The target is fatty acyl-CoA reductase from Mesangiospermae.

Target sequence: MELGSVIQVLENKTILVTGATGFLAKIFVEKILRVQPNVKKLYLLVRAADAKSASQRLQNEVIAKDLYRVLREKLGANWNSFISEKVTSVPGDITLENLGVKDSNLVEEMWREVNIVVNVAATTNFDDRYDVH

Starting minibinder: SRRRRRRRGILVLNLVAPGASPDEVREAIRQAREQYEELLREAEDNGEAEVIEGVFRLYLSVLDELN

Here is the predicted structure of the unmutated complex.
Amino acid sequence: MELGSVIQVLENKTILVTGATGFLAKIFVEKILRVQPNVKKLYLLVRAADAKSASQRLQNEVIAKDLYRVLREKLGANWNSFISEKVTSVPGDITLENLGVKDSNLVEEMWREVNIVVNVAATTNFDDRYDVH
Amino acid sequence: SRRRRRRRGILVLNLVAPGASPDEVREAIRQAREQYEELLREAEDNGEAEVIEGVFRLYLSVLDELN
């Protein structure tokens, strides 16, 4: 099965990604945006105190990075509108109730719209088997 | 109907971002495959199964790009 045909299943889907400032999550998000631009929306959970801080982290730590350069250059003048349409940063904390999201309208929107949740965690447990003793 | 919607259709995948070592990558793939098989067993219909496969293959593709 070719990747392009498999990724068609994400057309018009709304995806919540946690760990979005992590290295793998950034690659995962970039690949979705590049190969399935007809995804409906990506909510990126960012550890931040408020919407302004979350938006700044999204810009500085994710979409301004060199990883996104080719996609940004391909879209050119359409880049800002594409990102505004497809990506929403969400200030929150995965360890808290309702993912720490304080805006109740946003919580209701996400619950209603999200089809897929992708939790991305960095491993620090490579030695777990060594420690089982 | 609201109660029905609360448990419908939200697929949750837990993915590991491995470090650079081959052992970490192999373990991440093993865990993902185990989760993939479990999710497929619980899939409600063919549409959900296709999404599970799509996200799993996307994850593997991302891991392959880290070579």
């Amino acid at each position: 099965m070719e990747l392009g045909s498999v990724i068609q299943v994400l057309e018009n889907k709304t995806i919540l990604v946690t760990g979005a400032t992590g290295f793998l999550a950034k690659i995962f998000v970039e690949k979705i945006l590049r190969v399935q631009p007809n995804v409906k929306k990506l909510y990126l959970l960012v550890r931040a105190a408020d919407a302004k801080s979350a938006s700044q982290r999204l810009q500085n730590e994710v979409i301004a990075k060199d990883l996104y350069r080719v996609l940004r250059e391909k879209l050119g003048a359409n880049w800002n509108s594409f990102i505004s349409e497809k990506v929403t940063s969400v200030p929150g904390d995965i360890t808290l109730e309702n993912l720490g999201v304080k805006d109740s309208n946003l919580v209701e929107e996400m619950w209603r719209e999200v089809n897929i949740v992708v939790n991305v965690a960095a491993t620090t447990n490579f030695d777990d088997r060594y420690d089982v003793h | 109907s609201r109660r029905r919607r609360r448990r419908r259709g939200i697929l949750v995948l837990n993915l590991v971002a491995p470090g650079a070592s081959p052992d970490e990558v192999r373990e991440a793939i093993r865990q993902a495959r185990e989760q993939y098989e479990e999710l497929l067993r619980e899939a409600e219909d063919n549409g959900e199964a296709e999404v599970i496969e799509g996200v799993f293959r996307l994850y593997l593709s991302v891991l392959d790009e880290l070579n």

Every structure and outcome here is a computed prediction, not a measurement.

## Two aromatics on the strand

After L11->F + L15->Y, does the binder bind more or less avidly?

Prediction: Less avidly, it seems. Binder L15 lies against target V118 and makes backbone hydrogen bonds with N119 and A121. Tyrosine trades these for target F23, while position 11 switches its backbone bond from target N115 to N119, suggesting a slipped strand. The starting design remains the template, our best so far.

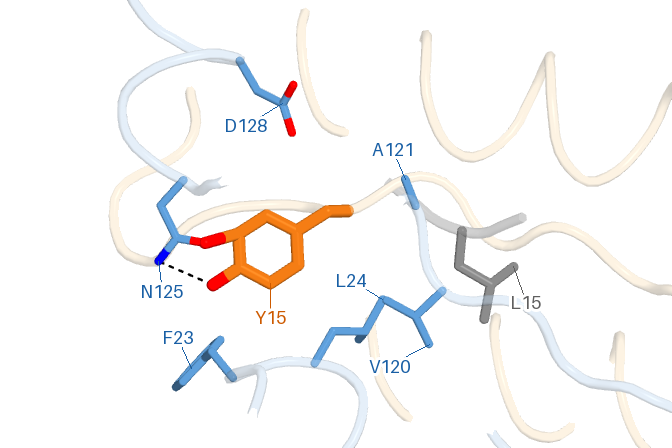
L15->Y near target F23 and L24, old binder overlaid on the new pose, with the old side chain gray, the new orange and target residues blue. Dashes in these pictures mark polar contacts in a single prediction; only those that persist from model to model count as bonds in the text.

## Aspartate at 14

Would the binder bind better or worse after N14->D?

Prediction: Worse, apparently. On the binder's strand, N14 hydrogen-bonds to target N119. Here aspartate only grazes target L24 and A121, so the missing bond may explain the loss.

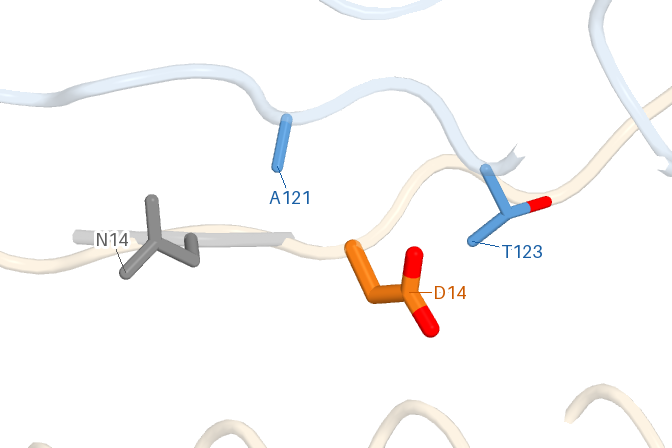
N14->D near target A121 and T123, old binder overlaid on the new pose.

## Leucine at 59

Is the effect of Y59->L on affinity positive, negative, or null?

Prediction: Negative. From the binder's second helix, Y59 reaches target L24. Leucine, probably too short, merely brushes target F28.

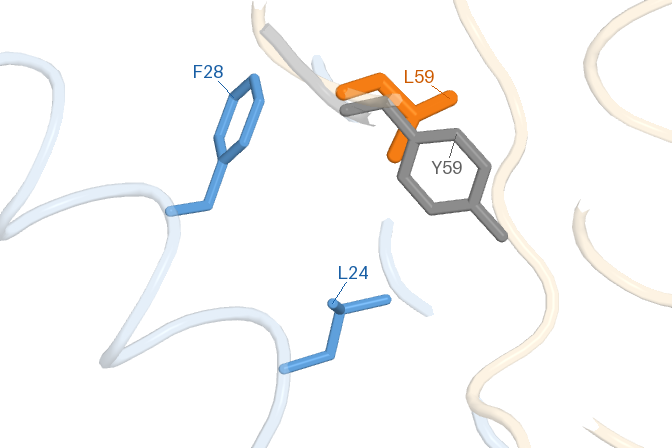
Y59->L beside target L24 and F28.

## Phenylalanine at 15

Following L15->F, how does binding compare with the template's?

Prediction: The mutant binds better. Phenylalanine preserves the strand's contact with target V118 and its backbone bonds to N119 and A121. No new partner explains the gain, though the ring may fill this hydrophobic space more fully. F15 joins the template.

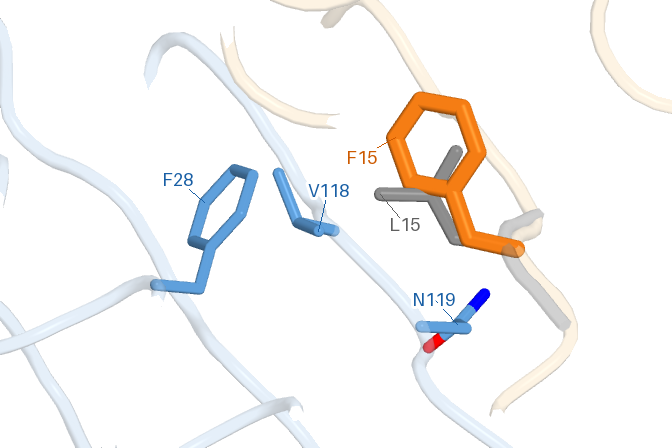
L15->F beside target F28, V118 and N119.

## Loop and helix together

After I10->V + L58->Q, is the target held more or less avidly?

Prediction: Far less avidly. In the template, loop residue I10 meets target W111 and V114, while helical L58 nestles against target F28, K31 and I32. The mutant cannot be placed reliably. Shrinking one hydrophobic anchor and making another polar could each contribute.

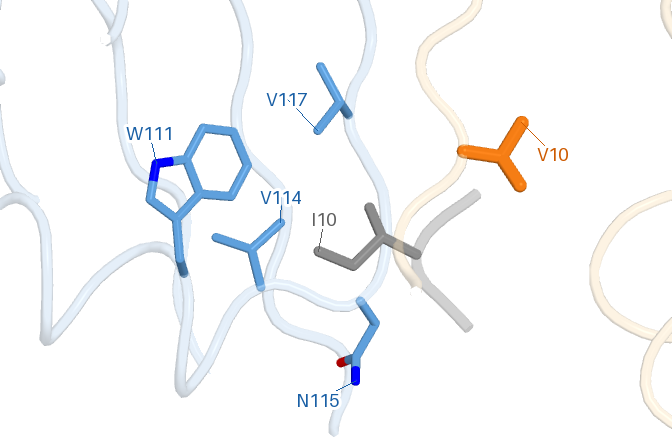
I10->V near target W111 and V114, with the mutant overlaid on the earlier pose.

## Neighbours on the strand

Would binding be better or worse after N14->K + F15->I?

Prediction: Much worse. Lysine gives up the hydrogen bond to target N119 and rests on T124. Isoleucine leaves target V118 for L24, V120, A121 and A122. The strand pairing shifts, and we cannot separate the two effects.

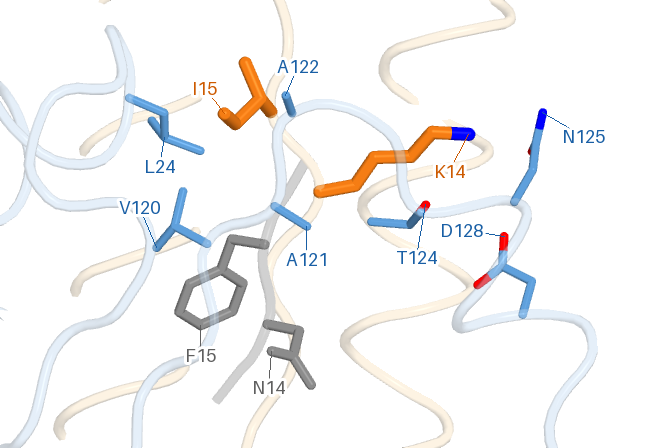
N14->K + F15->I near target L24, V120 and T124, old binder overlaid on the new pose.

## Two smaller side chains

Is the effect of F15->L + L63->V on affinity positive, negative, or null?

Prediction: Strongly negative. The restored leucine still touches target V118 and adds V120, but helical position 63 loses its faint contact with target L24, and the pose moves. Undoing the earlier gain probably accounts for part of the drop.

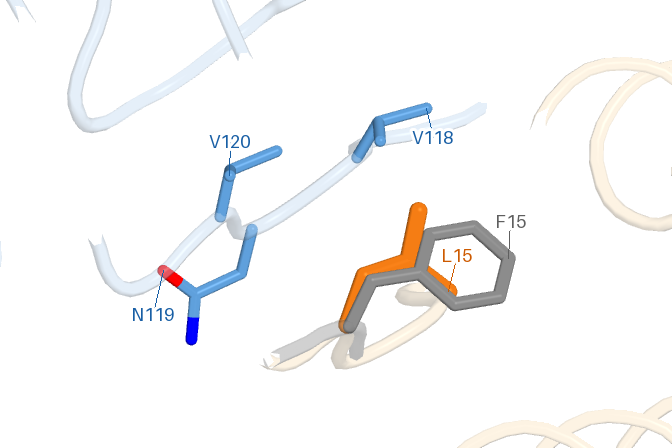
F15->L beside target V118, N119 and V120.

## Hydrophobic residues at 57 and 61

Following R57->I + S61->M, how does the mutant compare with the template?

Prediction: It binds far worse. On the second helix, position 57 exchanges a glancing contact with target M1 for packing against V6. Methionine meets target L3 but sacrifices serine's hydrogen bond to target K31. Losing that bond or arginine's charge may outweigh the packing.

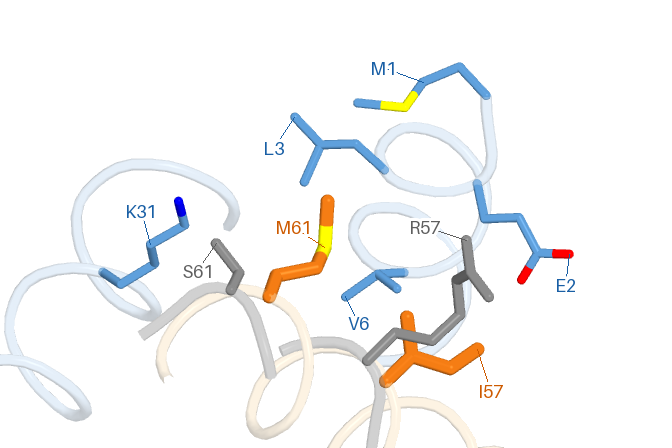
R57->I + S61->M near target M1, L3, V6 and K31.

## One substitution in each helix

After Q31->F + G54->E, does the binder bind more or less avidly?

Prediction: Less avidly, it seems. Binder position 31 loses target F126. Where glycine skims target V6 and V9, glutamate presses against V9 and L10 and hydrogen-bonds to Q36. Its bulk may displace the binder, which loses contacts with target L24 and T123.

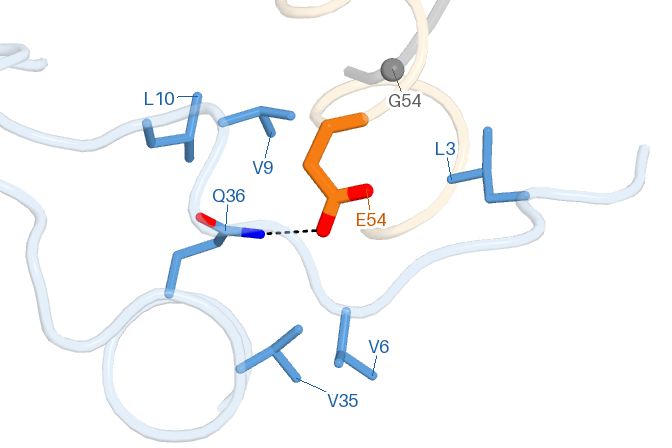
G54->E among target V9, L10 and Q36.

## Glutamate at 17

Would the binder bind better or worse after A17->E?

Prediction: Far worse. Just beyond the binder's strand, A17 touches target L24 and forms backbone bonds with A121 and T123. Glutamate finds no lasting partner and the strand slips, suggesting that this template accommodates it poorly.

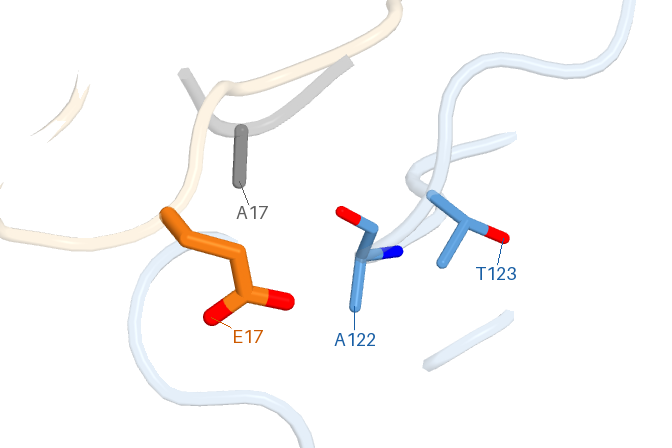
A17->E near target A122 and T123, old binder overlaid on the new pose.

## Valine at 8

Is the effect of R8->V on affinity positive, negative, or null?

Prediction: Strongly negative. Binder loop residue R8 hydrogen-bonds to the backbone of target W111. Valine instead leans on target W111 and I116, and the strand changes register. Arginine's bond may help keep it aligned.

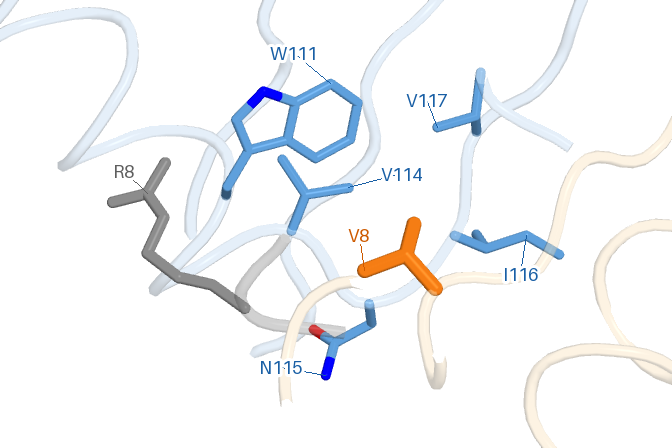
R8->V near target W111 and I116, old binder overlaid on the new pose.

## A hydroxyl on the ring

Following F15->Y, how does binding compare with the template's?

Prediction: The mutant binds far worse. The ring moves from target V118 to F23 and L24, and its backbone bonds disappear. As the first mutant hinted, the hydrophobic site probably resists burying a hydroxyl.

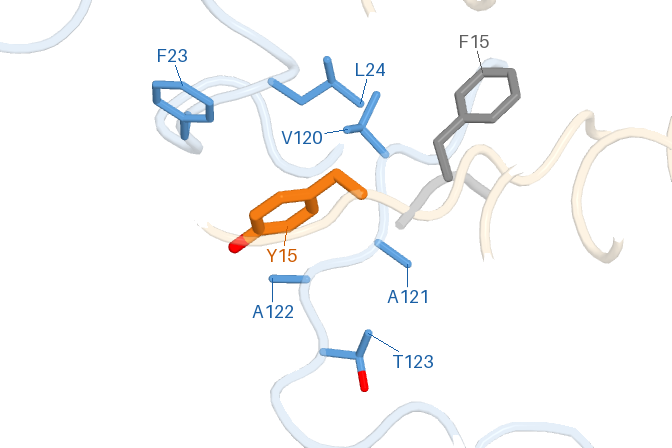
F15->Y near target F23 and L24, old binder overlaid on the new pose.

## A ring and a charge reversal

After L13->F + E65->K, does the binder bind more or less avidly?

Prediction: Apparently neither; binding looks unchanged. Strand position 13 keeps its backbone bonds and gains packing against target I116 and V118. Helical position 65 loses its salt bridge to target K31 and puts positive charge near target R34. These effects may cancel, and the template stays.

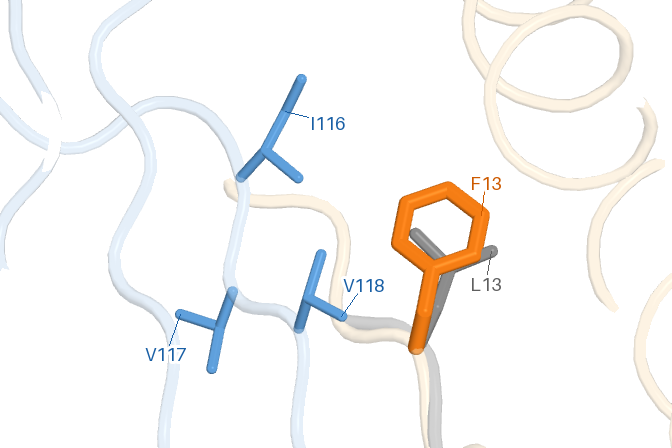
L13->F beside target I116, V117 and V118.

## Both ends of the strand

Would binding be better or worse after L11->P + V16->I?

Prediction: Better. Proline, lacking an amide hydrogen, loses the backbone bond to target N115, but keeps that to V117 and settles against N115 and I116. Isoleucine touches target T123 more lightly than valine, while binder F15 gains target F28. Improved packing may explain the result, though neither substitution is tested alone. Both enter the template.

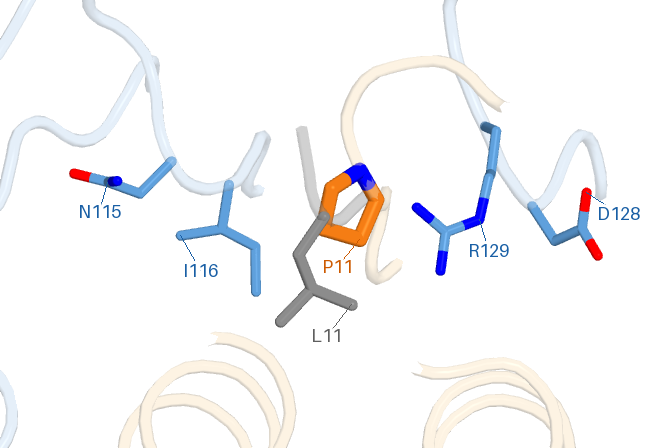
L11->P beside target N115 and I116.

## An amide and a shorter acid

Is the effect of A43->N + E65->D on affinity positive, negative, or null?

Prediction: Essentially null. Loop position 43 loses only a marginal contact with target R129, and aspartate preserves the salt bridge to target K31. Neither substitution is retained.

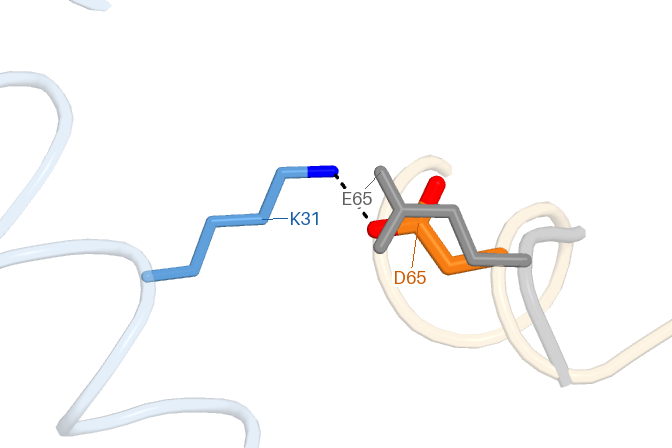
E65->D beside target K31.

## Two acids together

Following N14->D + A17->E, how does the mutant compare with the template?

Prediction: It binds better, and both substitutions are kept, although each alone harms an earlier template. Binder D14 now retains the hydrogen bond to target N119. Binder E17 keeps alanine's contact with target L24 and adds a backbone bond to A121. Elsewhere, binder R7 and R8 gain packing against target W111, and R8 forms a salt bridge with target E108. Perhaps binder P11 and I16 steady the strand enough to accept the acids, or the acids depend on each other; these mutants cannot tell us which.

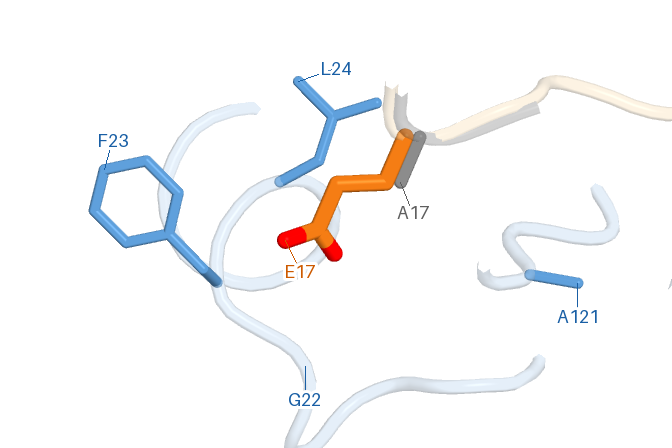
A17->E near target G22, F23, L24 and A121.

## What this target wants

The best design carries L11->P + N14->D + L15->F + V16->I + A17->E and is predicted to bind far better than the start.

Final sequence: SRRRRRRRGIPVLDFIEPGASPDEVREAIRQAREQYEELLREAEDNGEAEVIEGVFRLYLSVLDELN

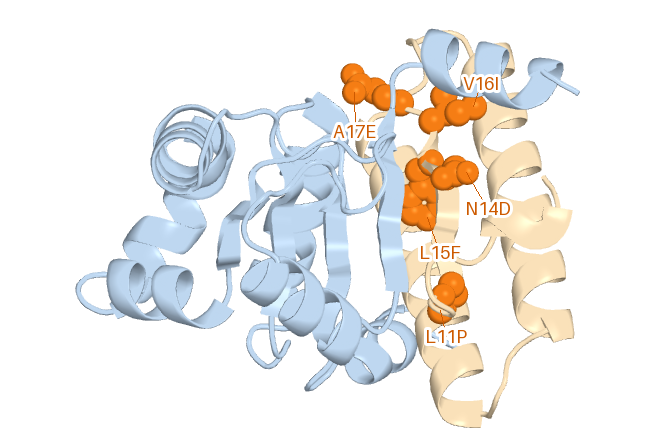
The final complex, with the target pale blue, the binder pale orange and substituted side chains as orange spheres.

The predictions favor a binder strand whose backbone pairs in register with target V117, N119 and A121. Position 15 prefers phenylalanine, against target F28 and V118, over leucine or tyrosine. Position 14 does best with a side chain that hydrogen-bonds to target N119. Binder P11 with I16, and then D14 with E17, are supported only as pairs. Ahead of the strand, the favored design keeps arginine at 8 and hydrophobic I10 beside target W111.

On the second helix, the predictions favor tyrosine over leucine at 59, reaching target L24. Hydrophobic binder residues L58, V62 and L66 cover target F23, I27, F28 and I32, while serine at 61 and an acid at 65 engage target K31, though their individual contributions are not isolated.

The modelled results argue against substitutions that shift the strand or trade hydrogen bonds for hydrophobic contact at position 8, and possibly 61. They also argue against dismissing a substitution for good, since its effect can reverse when its neighbours change.